Side-chain changes in a minibinder against a polyketide cyclase

A loop proline, its rigid ring following a pair of flexible glycines, was the most distinctive residue of the site on the target, a polyketide cyclase. The site combined loops with helical surface, and the binder was a 94-residue miniprotein.

Target sequence: MPVMQSRIIHLSVEKPWAEVYDFAANPGNMPRWAAGLAGGLEADGEDWIAKGGPLGEVRVNFAPHNEFGVIDHVVTLPDGLKVYNALRVTPNGSGTEVSFTLLRLEGMTDEDFEQDASAITADLEMLKSLLEAD

Starting binder sequence: GRLMTPLEFFRLLLLFYADTLSALLKGDREGLARVRRKLERTREEWRDDDIARRVADALMRYLEKLAGAGSSNESKDLFDEAYKEMSAIVAERN

Binding was never measured, and every structure and outcome described here was computed. Each variant was compared with the template, meaning the best design up to that point, and all changes were made in the binder.

1. A18L was expected to weaken the complex with the target. The change replaced a methyl group in the binder's first helix with a larger, branched side chain. Neither design could be placed reliably on the target, so no contact explained the loss, and alanine stayed.

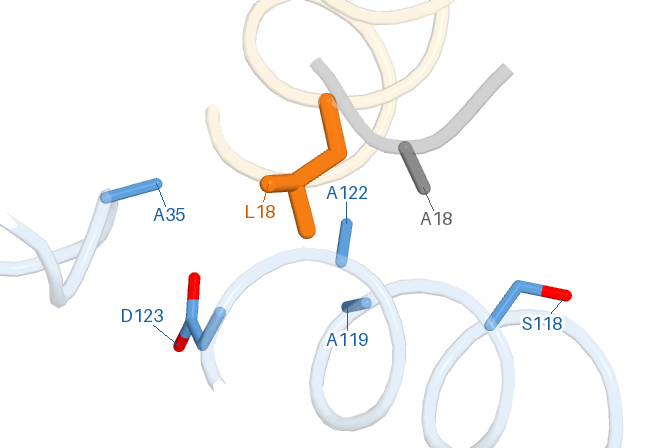
A18L near target A35, S118, A119, A122 and D123, with the old side chain gray, the new one orange and target residues blue. The close-ups each come from a single predicted structure, whose polar contacts are dashed; the discussion ignores those that don't recur across predictions.

2. Benchmarked against the template, the L14F variant ranked lower for predicted binding. Phenylalanine kept this first-helix position hydrophobic but added a broad, rigid ring. The binding geometry was uncertain before and after, leaving the cause unknown, and leucine was retained.

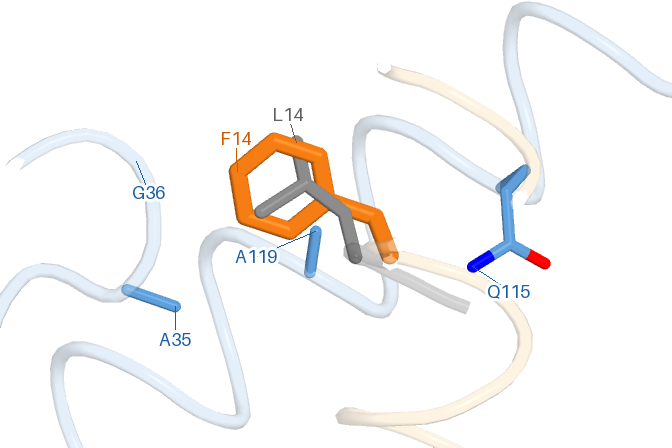
L14F beside target A35, G36, Q115 and A119.

3. Within the binder, the F10R change decreased predicted affinity. An aromatic ring in the first helix gave way to a flexible, positively charged chain, which is generally costly to bury. No dependable complex was available to check that explanation, and the change was dropped.

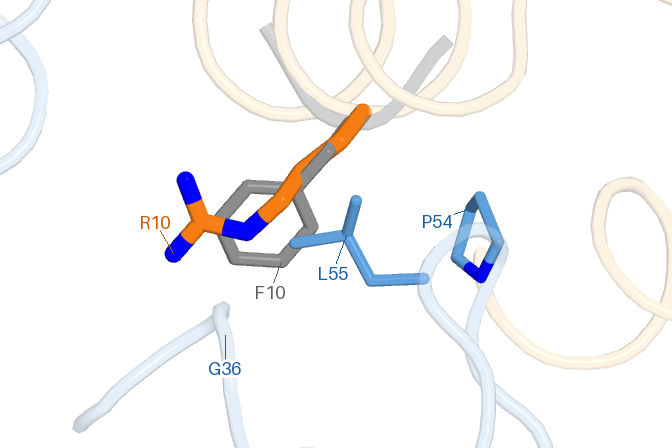
F10R beside target G36, P54 and L55.

4. For binding to the target, L25R was computed to be favorable. The binder, previously without a settled position, now docked with R25 of its first helix resting against target E125 and hydrogen bonding to that residue's backbone. Arginine's reach may have helped to locate this particular template, although that did not establish a need for charge. This variant became the template.

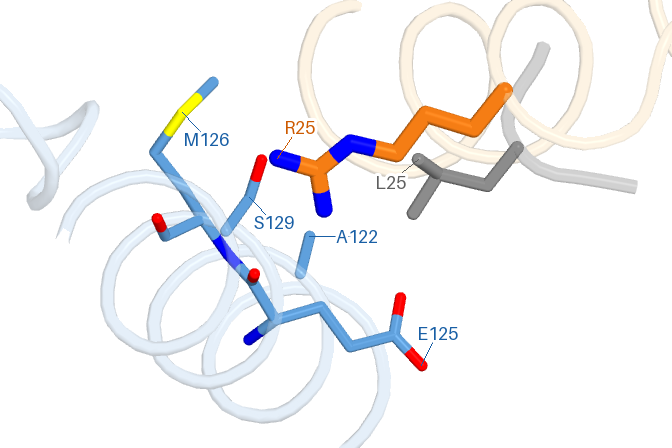
L25R with target A122, E125, M126 and S129.

5. As a result of L13W, predicted affinity increased greatly. Leucine in the first helix had only grazed target P54, whereas tryptophan formed a hydrogen bond to the backbone of target A35. Binder M86 and V90 also came to lie against target P54. The indole ring carries an NH donor that leucine lacks, and it probably anchored the helix to the target's loops. W13 was carried forward.

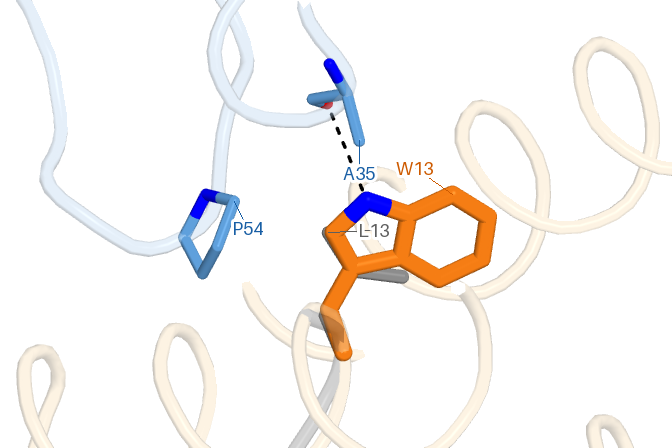
L13W with target A35 and P54.

6. The R11A and D19E double mutant looked, in the prediction, like a long step backward. Alanine gave up a salt bridge to target D116 and made no lasting contact in its place. Farther along the first helix, E19 brushed target Q115, where the shorter aspartate had had no steady partner. Because the changes came together, the loss could not be assigned to the missing bridge or to the longer acid. Both were discarded.

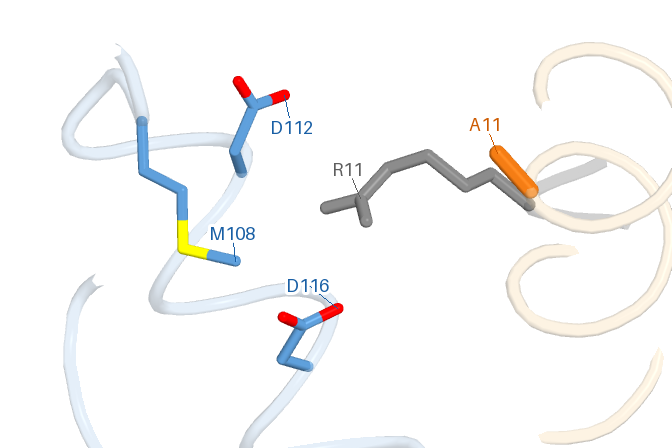
R11A with target M108, D112 and D116.

7. F10Y was expected to leave the complex about as strong as before. Either ring lay against target G36, P54 and L55, although binder V90 lost its contact with target P54 in the variant. The ring apparently did the work on this nonpolar patch, with the hydroxyl adding no net benefit. The template kept F10.

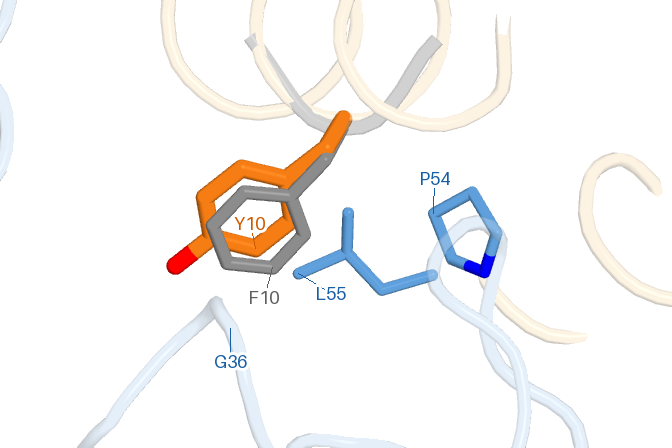
F10Y beside target G36, P54 and L55.

8. Compared with the template, the variant carrying L15S and S72I ranked higher for predicted binding. Position 15 in the first helix touched target Q115 as either leucine or serine. In the fourth helix, S72 had lacked a stable partner, while I72 packed against target M126. Pairing a branched hydrocarbon with methionine was a plausible source of the gain, but neither change was tested alone. Both entered the template.

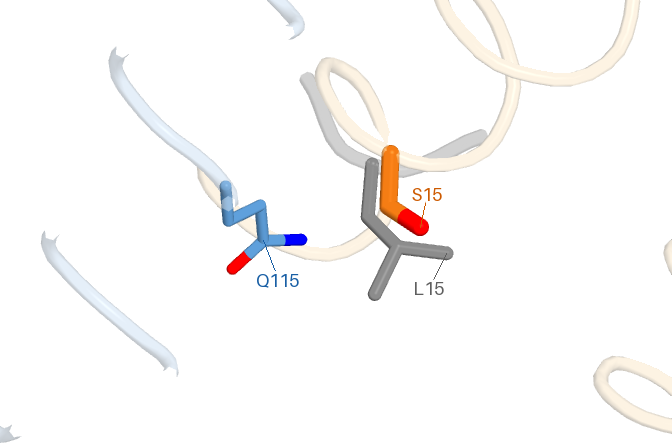
L15S beside target Q115.

9. The R25K change did not appreciably alter the binder's modelled affinity. In this template, arginine only skimmed target E125, M126 and S129, and lysine instead formed a salt bridge with E125. Binder R11 gained a bridge to target D112, while binder S87 lost its hydrogen bond to the backbone of target G52. These shifts may have cancelled, and exposed ion pairs often contribute little because water competes for them. R25 stayed.

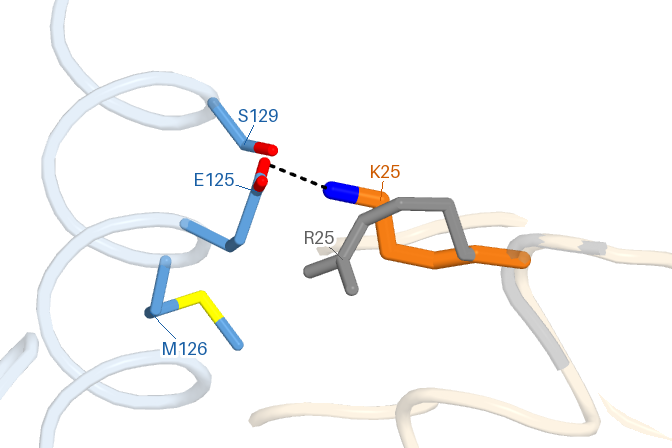
R25K with target E125, M126 and S129.

10. Toward the target, Y83F had essentially no computed effect. Tyrosine in the fourth helix covered target A38, G39 and P54, and phenylalanine kept that footprint while also reaching target G53. Glycine-rich loops leave backbone accessible to a flat ring, which suggested that the ring mattered more than its hydroxyl. Y83 was retained.

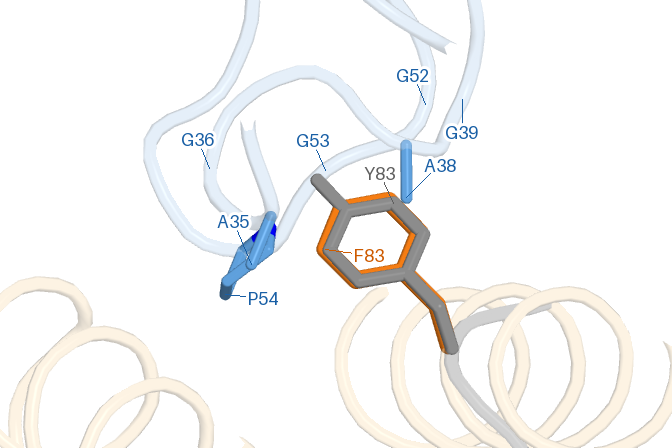
Y83F among target A35, G36, A38, G39, G52, G53 and P54.

11. As a result of F9Y and L14V, both in the first helix, predicted affinity fell sharply. Position 9 made only glancing contact with target P54 with either ring. L14 had spanned target A35 and A119, but the shorter valine reached only A119, and binder R11 no longer packed against target D112. Lost reach and valine's weaker preference for helices made L14V the likelier cause, though it was not isolated. Neither change was kept.

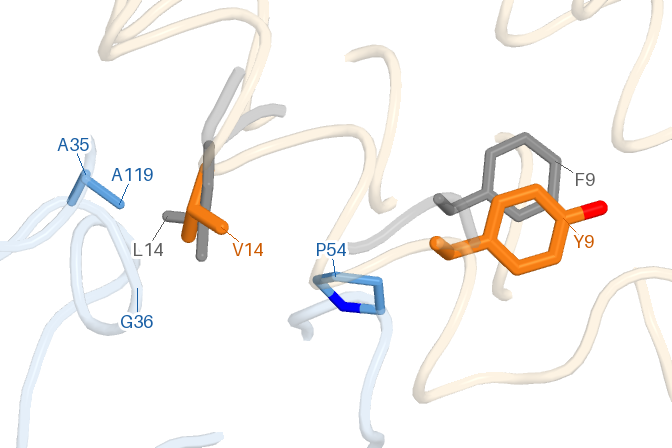
L14V and F9Y with target A35, G36, P54 and A119.

12. On balance, the F10W and S75I mutant looked like a step backward in predicted binding. Tryptophan met target G36, P54 and L55 as phenylalanine had, and position 75 in the fourth helix had no consistent contact in either form. Binder R11 gained a salt bridge to target D112, but binder L14 lost its packing against target A35. The larger ring may have nudged the first helix, although this pair alone could not show that. The template was unchanged.

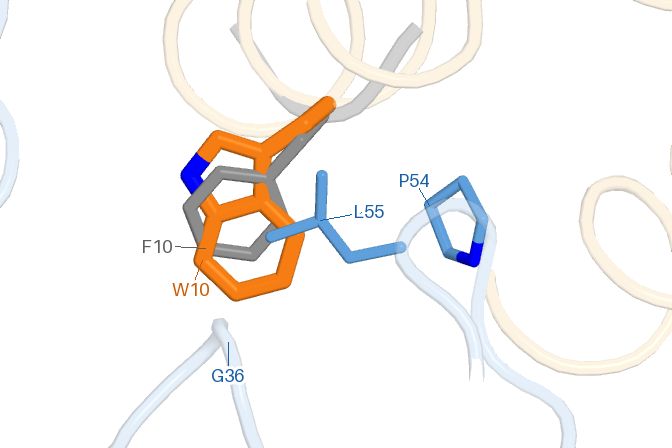
F10W beside target G36, P54 and L55.

13. P6V with A18R was expected to weaken the complex severely. In the template's first helix, P6 rested on target L55 and A18 on target S118, whereas the variant could no longer be docked with confidence. Together with the earlier A18L result, this suggested little room for a large side chain at position 18. Removing the proline could also have contributed, and both changes were rejected.

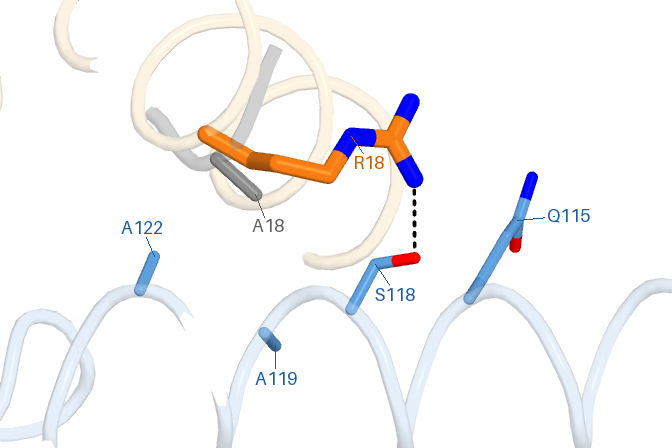
A18R with target Q115, S118, A119 and A122.

14. Set against the template, the R11N and R25L variant ranked higher for predicted binding. R11 had engaged target D112, Q115 and D116 through packing, hydrogen bonds and a salt bridge, none of which asparagine maintained. The restored L25 packed against target E125, which arginine had only skimmed. Binder I72 gained contact with target S129 and binder K76 bonded to the backbone of target P31, while binder S87 lost its bond to target G52. The binder may have reseated itself more favorably, with neither arginine essential in this setting. Both changes were adopted, their separate shares unknown.

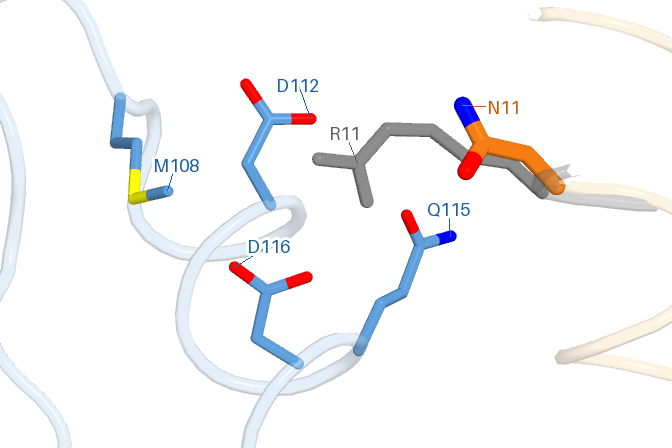
R11N with target M108, D112, Q115 and D116.

15. Within the binder, L21I and D80K together decreased predicted affinity. Position 21 in the first helix still met target A122 and M126, and position 80 in the fourth still grazed target A38. Binder K76, however, lost its bond to target P31 and its packing on target M126, and approached the positive charge of target R32. Binder Y83 and S87 gained contacts with target G53 and G52, respectively. Charge repulsion or isoleucine's different branching may have outweighed those gains, and neither change was kept.

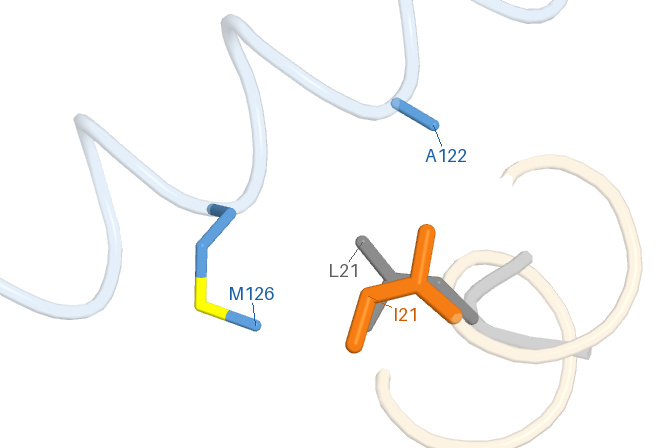
L21I beside target A122 and M126.

16. S75I alone was computed to be roughly neutral toward the target. Serine had made no lasting contact, isoleucine just reached target M126, and binder K76 lost its hydrogen bond to target P31. Although the template had changed in the meantime, this result pointed to F10W as the more likely liability in variant 12. S75 stayed.

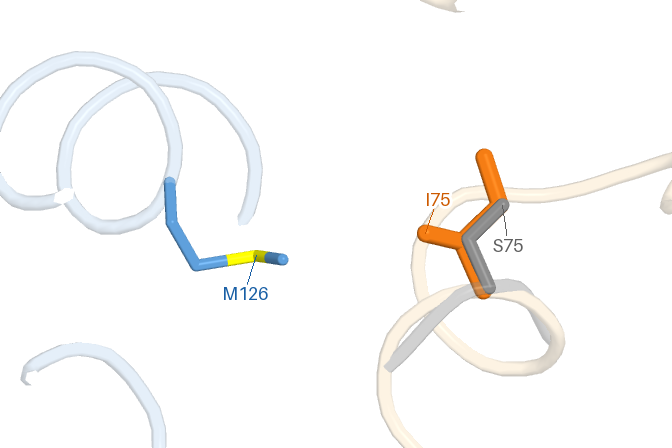
S75I beside target M126.

17. As a result of D80I, predicted affinity increased. Aspartate had lightly touched target A38, and isoleucine extended that light contact to target P31 and R32. Binder I72 and K76 both gained packing against target L130, although K76 lost its bond to target P31 and lay near the like charge of target R32. Replacing a strongly hydrated carboxylate with hydrocarbon perhaps let the fourth helix settle more closely. The change was kept.

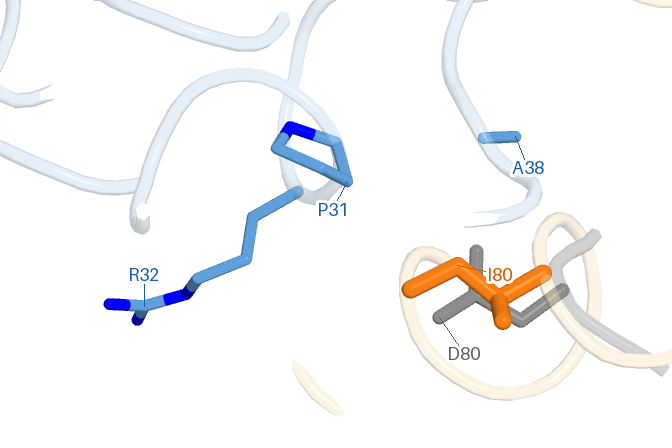
D80I with target P31, R32 and A38.

Variant 17 was the best design overall. It differed from the start by R11N, L13W, L15S, S72I and D80I, ranked far higher for predicted binding, and had a confidently modelled interface.

Final binder sequence: GRLMTPLEFFNLWLSFYADTLSALLKGDREGLARVRRKLERTREEWRDDDIARRVADALMRYLEKLAGAGSINESKDLFIEAYKEMSAIVAERN

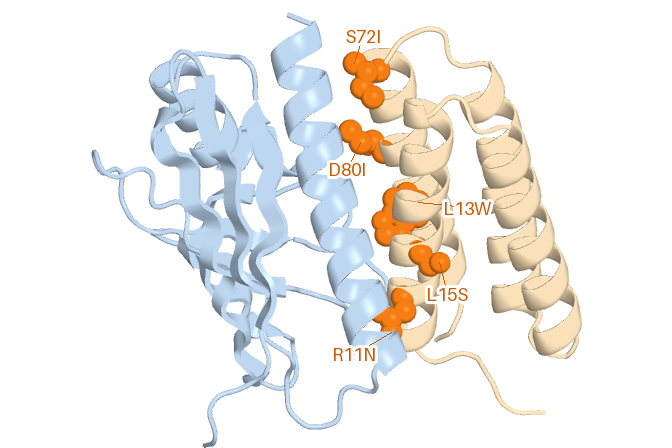
The final complex, with the target pale blue, the binder pale orange and side chains that differ from the start as orange spheres.

The predictions favored a largely hydrophobic face built from the binder's first and fourth helices. Against the target's loops, they favored a phenylalanine or tyrosine ring at binder positions 10 and 83, and tryptophan at 13 to bond with the backbone of target A35. Binder M86 and V90 added packing around target P54. Against the target's helical surface, they favored leucine at 14 and a small alanine at 18. Binder Y17, L21, L25, I72, K76 and F79 covered the stretch from target A122 to L130, though most were never tested singly, and isoleucine was preferred to aspartate at binder position 80.

The predictions disfavored arginine and probably tryptophan at binder position 10, phenylalanine and probably valine at 14, and bulk at 18. The pairs R11A with D19E and L21I with D80K were also unfavorable. Added salt bridges were no reliable guide to predicted affinity, which seemed to depend more on nonpolar side chains of fitting size and a well-placed hydrogen bond to the target's backbone.